# Substitutions in a nanobody against a bacterial DUF465 domain-containing protein

The target was a bacterial DUF465 domain-containing protein: MERNAQEELKAHLMATHEEFQKLASQHLEFAHKLDALEALPHLTQEQELEETRLKKLKLRLKDQMEAIMSQYRSQQVA

The starting nanobody, numbered sequentially along its chain: EVQLVESGGGLVQPGGSLTLSCAASGSTSGIAYTAWYRQAPGKKRELVAGIFSAGNTLYMDSVKGRFTISRDNAKNSVYLQMNSLRAEDTAVYYCAAERSLDGNPDYWGQGTLVTVSS

Folding the sequences together gives this model.
């Protein structure tokens, strides 16, 4: 198993950081909903709007998770 | 290295219940997330439910209220209680584990078949 400092930080935050746990759960849920939509050969107009909304929400969640990770990386270095 | 072994699959009538088990062995301490996926014939593998190392859980809408995921750390095992089973729940169910939270499992089991037939 190859060691990765980013993976270790994620595992640490999942064990210790309640907000990070919630964000990660929501991010994975939206990712799977997007996978289901993208598996369809054709999307209706309403499904295209839903896909766009989910992509924006997923990106926001990822940004929030990265902000928390960045905060902890900065504190560990300092 | 982690090995995952599923069990508990079988044939069940609609409305029935089954409990799936996923036993983990090897270097399990770095696992952040364990999940059940399923794949019906001709369809893509899809997430069913997952449990994070902290104990919080995730369910897809199709199974909310019917399925419960749980963990027994003493046995290194994760369980999926499936109630109110329907024909559309028929699939091979896979246990998977992740060290990172990017949706790409690092480890997969071999699968256990669940058949729901009227």
């Amino acid at each position: 198993m190859e060691r990765n400092a980013q993976e270790e930080l994620k595992a640490h935050l999942m064990a210790t950081h309640e907000e990070f746990q919630k964000l990660a759960s929501q991010h994975l849920e939206f990712a799977h909903k997007l996978d289901a939509l993208e598996a369809l050969p054709h999307l209706t107009q309403e499904q295209e709007l839903e896909e766009t909304r989910l992509k924006k929400l997923k990106l926001r969640l990822k940004d929030q998770m990265e902000a928390i990770m960045s905060q902890y990386r900065s504190q560990q270095v300092a | 290295e982690v090995q995952l072994v599923e069990s508990g699959g079988g044939l069940v009538q609609p409305g029935g219940s089954l409990t799936l088990s996923c036993a983990a062995s090897g270097s399990t301490s770095g696992i952040a997330y364990t999940a059940w996926y399923r794949q019906a014939p001709g369809k893509k593998r899809e997430l069913v439910a997952g449990i994070f190392s902290a104990g919080n859980t995730l369910y897809m809408d199709s199974v909310k209220g019917r399925f419960t995921i749980s963990r027994d750390n003493a046995k290194n095992s994760v369980y999926l209680q499936m109630n109110s089973l329907r024909a559309e729940d028929t699939a091979v169910y896979y246990c998977a584990a992740e060290r990172s939270l990017d949706g790409n499992p690092d480890y997969w089991g071999q699968g256990t078949l669940v058949t729901v037939s009227s």

All structures and binding outcomes described here were predicted by computation rather than measured.

## Phenylalanine in place of Tyr107

With phenylalanine in place of the binder's Tyr107, the target was predicted to be held about as tightly as before. Neither ring at this CDR3 position made lasting contact with the target, so the tyrosine hydroxyl probably had little to contribute. The template, meaning the best design so far and the basis of each new variant, remained the starting sequence.

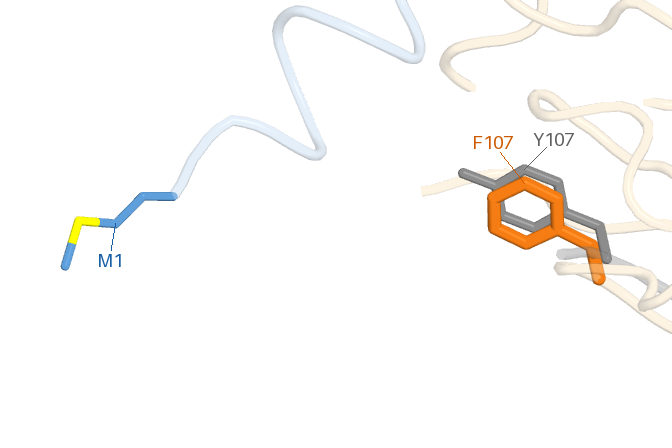
Phenylalanine (orange) in place of binder Tyr107 (gray), with target Met1 (blue). Dashes in these pictures mark polar contacts in a single prediction; the text follows the consensus of the predictions, so the two can differ.

## Lysine in place of Arg99

For predicted binding, lysine in place of the binder's Arg99 was inconsequential. This CDR3 arginine only grazed target Glu7, and lysine kept the positive charge without finding a stable partner. There was apparently little to lose, and the template kept arginine.

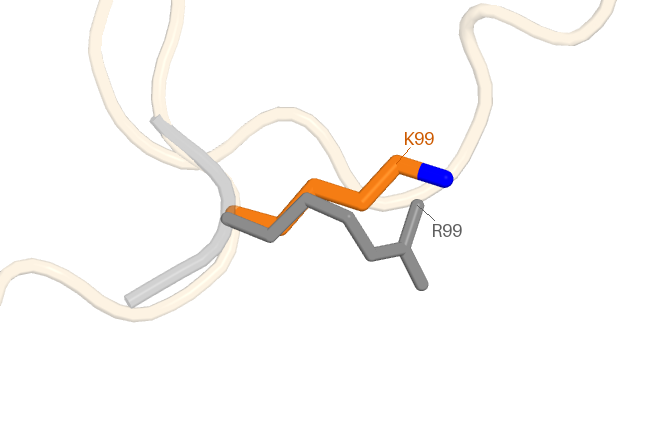
Lysine in place of binder Arg99, with the template overlaid on the new pose and no target residue close enough to show.

## Glutamate in place of Leu58

Glutamate in place of the binder's Leu58 basically left computed binding as it was. The CDR2 leucine had rested against target Leu28 and Glu29, whereas glutamate lay against Glu29 and His32 and hydrogen-bonded to that histidine.

The binder also shifted. Its Tyr33, Phe52 and Leu101 gained contacts with target His32, Glu29 and Ala24, respectively, while its Phe52, Ala54 and Asn56 lost their links to target Met14, Gln21 and Ser25. Gains and losses plausibly cancelled, and the substitution was not kept.

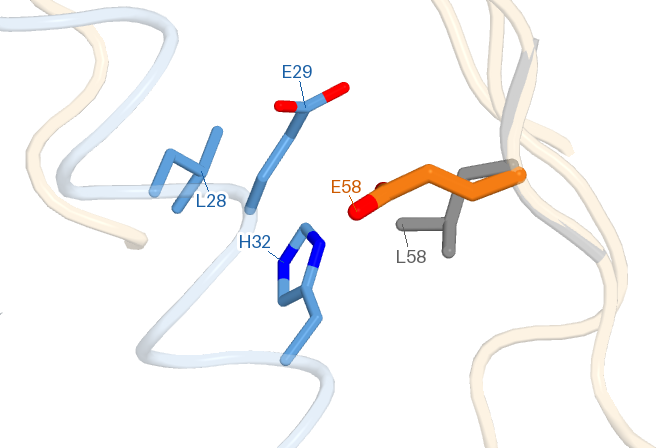
Glutamate in place of binder Leu58 near target Leu28, Glu29 and His32, with the template overlaid on the new pose.

## Methionine in place of Phe52

Methionine in place of the binder's Phe52 gave what was predicted to be a far better binder than the template. The CDR2 phenylalanine had covered target Met14, Ala24, Ser25 and Leu28, and methionine retained all but Ala24. Elsewhere, binder Tyr33 gained a hydrogen bond to target His32, as did the backbone of binder Leu101 to target His27. Binder Asn56 lost its hydrogen bond to target Ser25, and binder Leu58 and Met60 parted from target Glu29 and His32, respectively.

A flexible, nonpolar methionine may have fitted this helical surface more easily than a rigid ring, letting the neighboring loops settle into hydrogen-bonding range. This variant became the template.

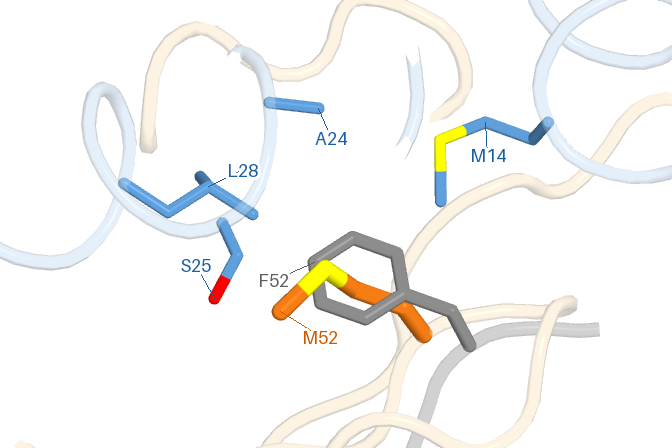
Methionine in place of binder Phe52, with target Met14, Ala24, Ser25 and Leu28.

## Aspartate in place of Tyr33

The complex with aspartate in place of the binder's Tyr33 was expected to be far looser than the template's. In CDR1, tyrosine had lain against target Leu28 and His32 and hydrogen-bonded to the latter. The variant could not be placed reliably, so its contacts were unknown, but a short, charged side chain was presumably a poor partner for leucine. Tyrosine stayed.

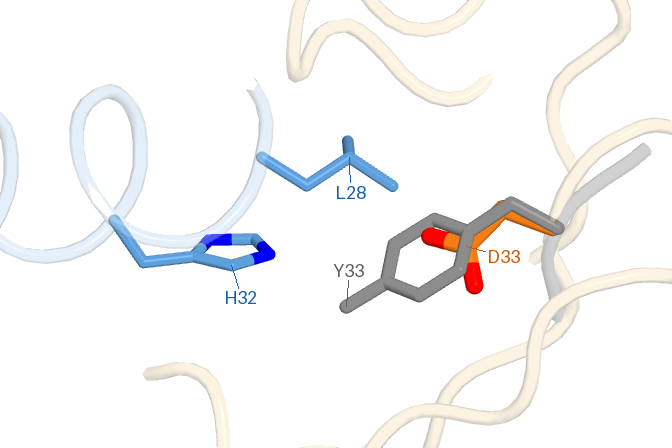
Aspartate in place of binder Tyr33, overlaid on the template's pose beside target Leu28 and His32.

## Tyrosine in place of Ser100

With tyrosine in place of the binder's Ser100, the modelled hold on the target was much weaker. This CDR3 serine had hydrogen-bonded through its backbone to target Lys10, while the variant found no dependable binding position. Tyrosine offers the same backbone groups, so its bulk was the likelier problem. The template was unchanged.

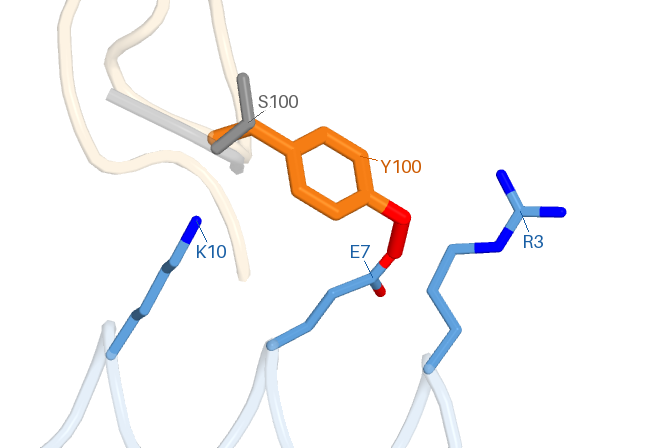
Tyrosine in place of binder Ser100, with target Arg3, Glu7 and Lys10.

## Glycine in place of Ser29

For computed binding, glycine in place of the binder's Ser29 made no real difference. Neither residue at this CDR1 position engaged the target consistently. Binder Leu58 picked up contacts with target Leu28 and Glu29, to no evident benefit, and serine was retained.

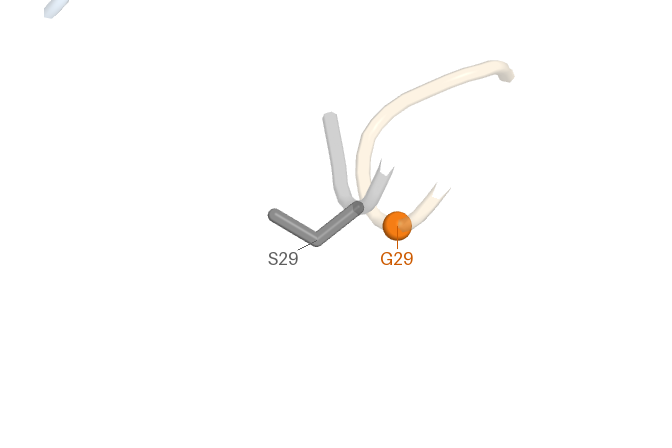
Glycine in place of binder Ser29, with no target residue near enough to draw.

## Leucine in place of Ala54

What leucine in place of the binder's Ala54 did was sharply reduce predicted binding. The CDR2 alanine had sat against target Met14 and Gln21. In a shifted pose, leucine met target Ala15, Thr16, Glu18 and Gln21, with a backbone hydrogen bond to Gln21. That glutamine also gained packing from binder Met52 and hydrogen bonds from binder Ser53 and Asn56.

However, binder Tyr33 lost its hydrogen bond to target His32, and binder Lys44 and Met52 came away from target Ala39 and Met14, respectively. The larger side chain seemed to push the binder out of a better arrangement, and the new contacts did not compensate. Alanine stayed.

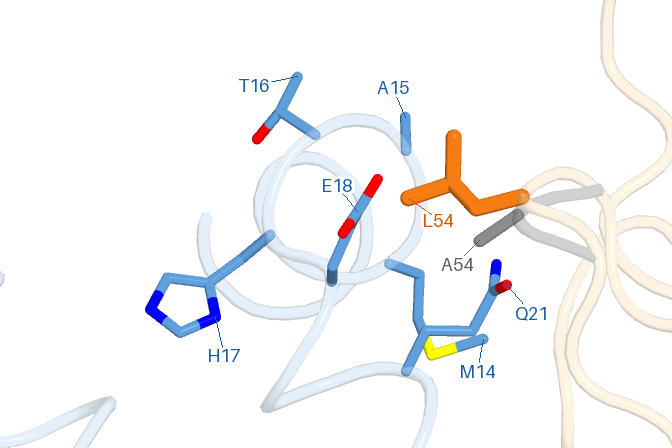
Leucine in place of binder Ala54 near target Met14, Ala15, Thr16, Glu18 and Gln21, with the template overlaid on the new pose.

## Valine in place of Met52

Valine in place of the binder's Met52 yielded a poorer predicted binder than the template. Methionine had spanned target Met14, Ser25 and Leu28, but valine reached only Met14, although binder Leu58 regained target Glu29. Taken with the phenylalanine result, this suggested that the position needed both reach and flexibility, which a short, branched side chain lacks. Methionine was kept.

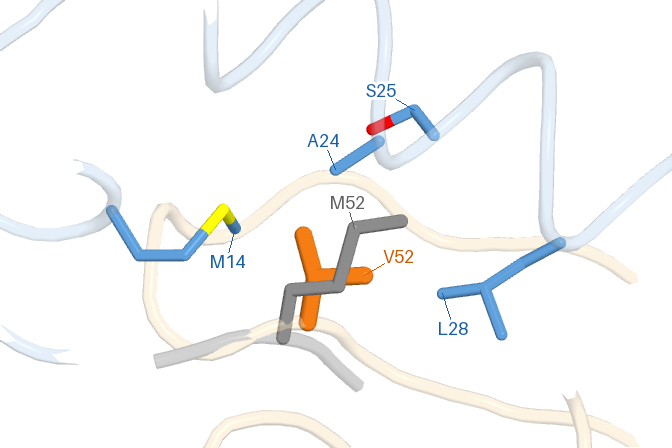
Valine in place of binder Met52, with target Met14, Ala24, Ser25 and Leu28.

## Lysine in place of Leu101

The complex bearing lysine in place of the binder's Leu101 was modelled as far looser than the template's. This CDR3 leucine had nestled against target Met14 and Met65 while its backbone hydrogen-bonded to target His27. No trustworthy pose emerged with lysine, perhaps because burying a charge among methionines is costly. The template kept leucine.

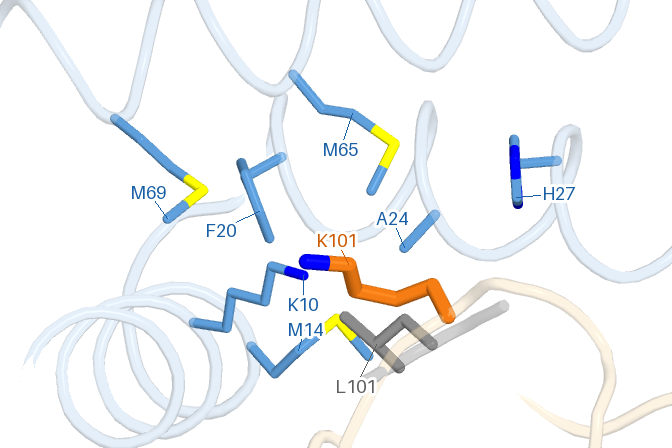
Lysine in place of binder Leu101, with target residues including Met14, Phe20, His27 and Met65.

## Phenylalanine in place of Ser100

With phenylalanine in place of the binder's Ser100, the target was expected to be held far more weakly. The template's backbone hydrogen bond to target Lys10 gave way to an uncertain pose. Since phenylalanine lacks tyrosine's hydroxyl, their shared ring was the probable obstacle. Serine stayed.

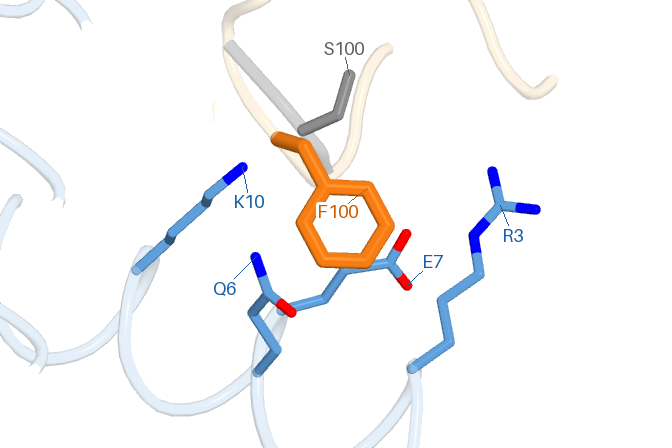
Phenylalanine in place of binder Ser100, overlaid on the template's pose beside target Arg3, Gln6, Glu7 and Lys10.

## Arginine in place of Tyr33

For predicted binding, arginine in place of the binder's Tyr33 was very harmful. Tyrosine had engaged target Leu28 and His32, whereas this variant had no convincing placement. Arginine is long and can donate hydrogen bonds, but those properties apparently could not replace a neutral aromatic ring. The substitution was discarded.

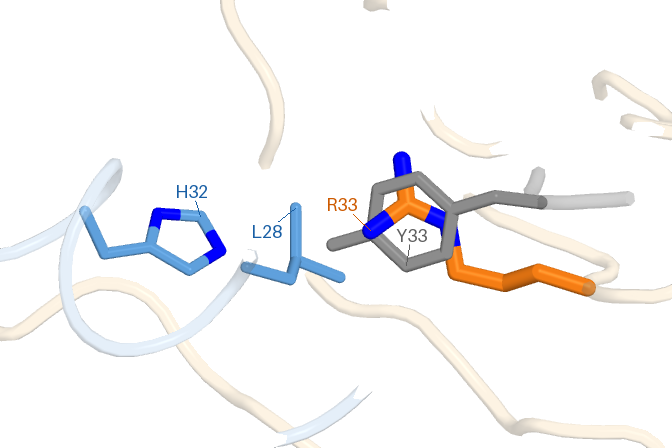
Arginine in place of binder Tyr33, with target Leu28 and His32.

## Tyrosine in place of Asp102

In essence, tyrosine in place of the binder's Asp102 reduced computed binding. The CDR3 aspartate had only brushed target His27, Leu28, Ala31 and Lys58. Tyrosine pressed against target Lys10, His27, Lys62 and Met65 and hydrogen-bonded to target Glu66. These richer contacts did not explain the decline, a reminder that touching more of a target need not help. Aspartate remained.

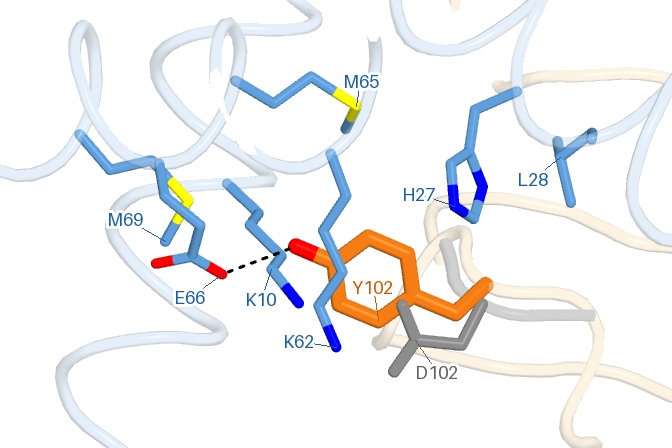
Tyrosine in place of binder Asp102, with target residues including Lys10, His27, Lys62, Met65 and Glu66.

## Tryptophan in place of Ser100

Tryptophan in place of the binder's Ser100 made for a far poorer predicted binder than the template. Where serine's backbone had reached target Lys10, tryptophan left no reliable complex to inspect. Tyrosine, phenylalanine and tryptophan had now behaved alike, suggesting too little room for a ring at this point in the loop. The template stood.

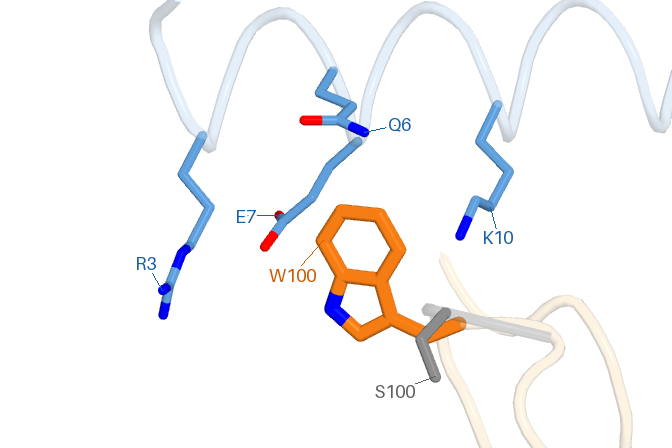
Tryptophan in place of binder Ser100, with target Arg3, Gln6, Glu7 and Lys10.

## Histidine in place of Tyr33

The complex with histidine in place of the binder's Tyr33 was computed to be much looser than the template's, and its geometry was uncertain. Histidine is aromatic and can hydrogen-bond, but it is shorter and more polar than tyrosine. Like aspartate and arginine, it probably could not both cover target Leu28 and bond to target His32. Tyrosine was retained.

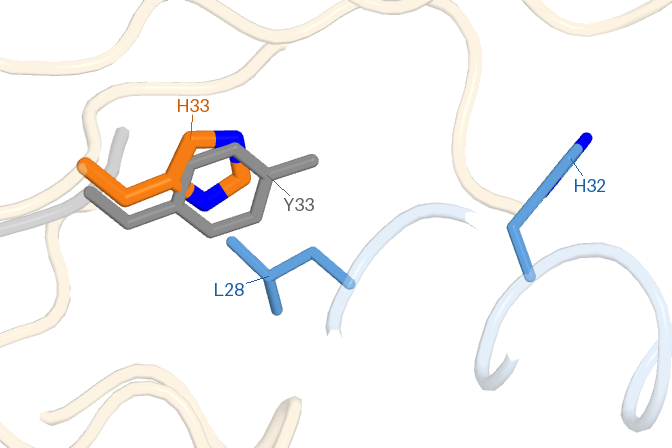
Histidine in place of binder Tyr33, with target Leu28 and His32.

## Isoleucine in place of Ala32

With isoleucine in place of the binder's Ala32, the target was predicted to be held more tightly. The CDR1 alanine had scarcely reached target Met14, whereas isoleucine settled against target Ala11. Binder Leu58 also gained contact with target Leu28, while binder Ser100 lost its backbone hydrogen bond to target Lys10.

Added nonpolar packing plausibly outweighed that loss. The bond thus appeared dispensable, which supported bulk as the trouble with the rings at binder position 100. This variant became the template.

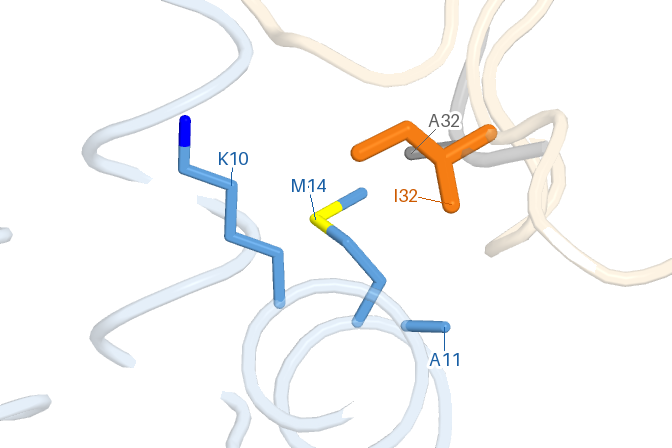
Isoleucine in place of binder Ala32, with target Lys10, Ala11 and Met14.

## Serine in place of Asp102

For modelled binding, serine in place of the binder's Asp102 was of little consequence. Both residues merely skimmed target His27, Leu28 and Ala31. Alongside the tyrosine variant, this suggested that small size mattered more here than negative charge. The template kept aspartate.

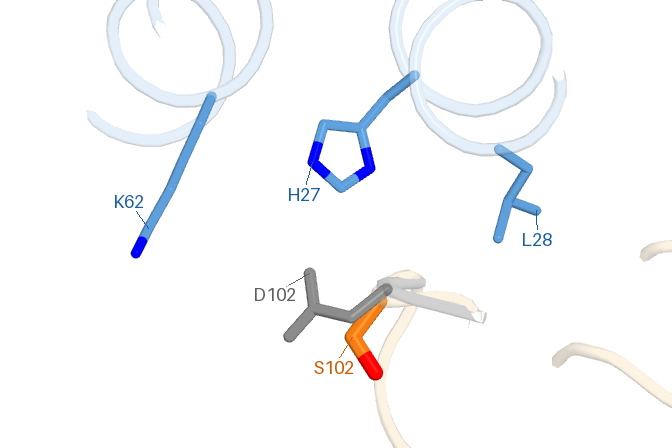
Serine in place of binder Asp102, with target His27, Leu28 and Lys62.

## The final design and what this target wanted

The best design carried methionine in place of Phe52 and isoleucine in place of Ala32: EVQLVESGGGLVQPGGSLTLSCAASGSTSGIIYTAWYRQAPGKKRELVAGIMSAGNTLYMDSVKGRFTISRDNAKNSVYLQMNSLRAEDTAVYYCAAERSLDGNPDYWGQGTLVTVSS

It was predicted to bind far better than the starting nanobody, although its interface was modelled with only moderate confidence.

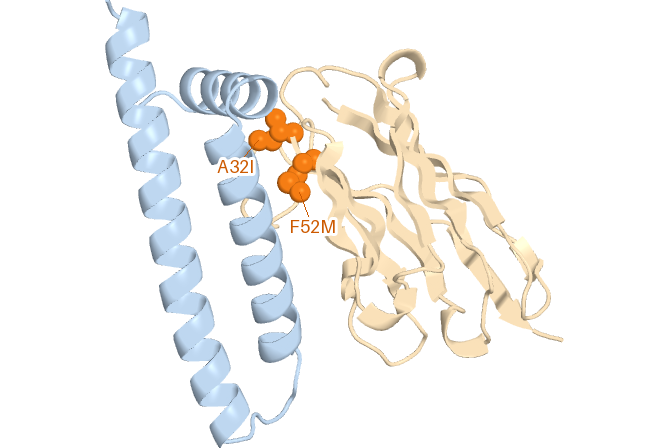
The final complex, with the target pale blue, the binder pale orange and the substituted binder side chains Ile32 and Met52 as orange spheres.

The predictions favored a largely nonpolar core on the target's helices, carried by binder positions 33, 52 and 101. Position 33 called for tyrosine, lying against target Leu28 and His32 and hydrogen-bonding to the histidine. Position 52 did best with a long, flexible methionine across target Met14, Ser25 and Leu28. Position 101 suited a hydrophobic leucine among target Met14, Phe20, Ala24 and Met65, with its backbone bonded to target His27. Beside this core, binder position 32 benefited from a larger nonpolar side chain against target Ala11.

Around these, binder Leu47 and Leu58 met target His32, with Leu58 also on target Leu28. Binder Lys44, Ala54 and Arg99 touched target Ala39, Gln21 and Glu7, respectively, and binder Asp106 formed a salt bridge with target Arg3. Binder positions 44, 47 and 106 were never varied, so their importance remained untested.

Within the binder, the predictions favored keeping positions 54, 100 and 102 small. They argued against charge at 33 or 101, histidine at 33, and a rigid ring or short branched side chain at 52. Overall, they rewarded a well-fitting core more than extra contacts.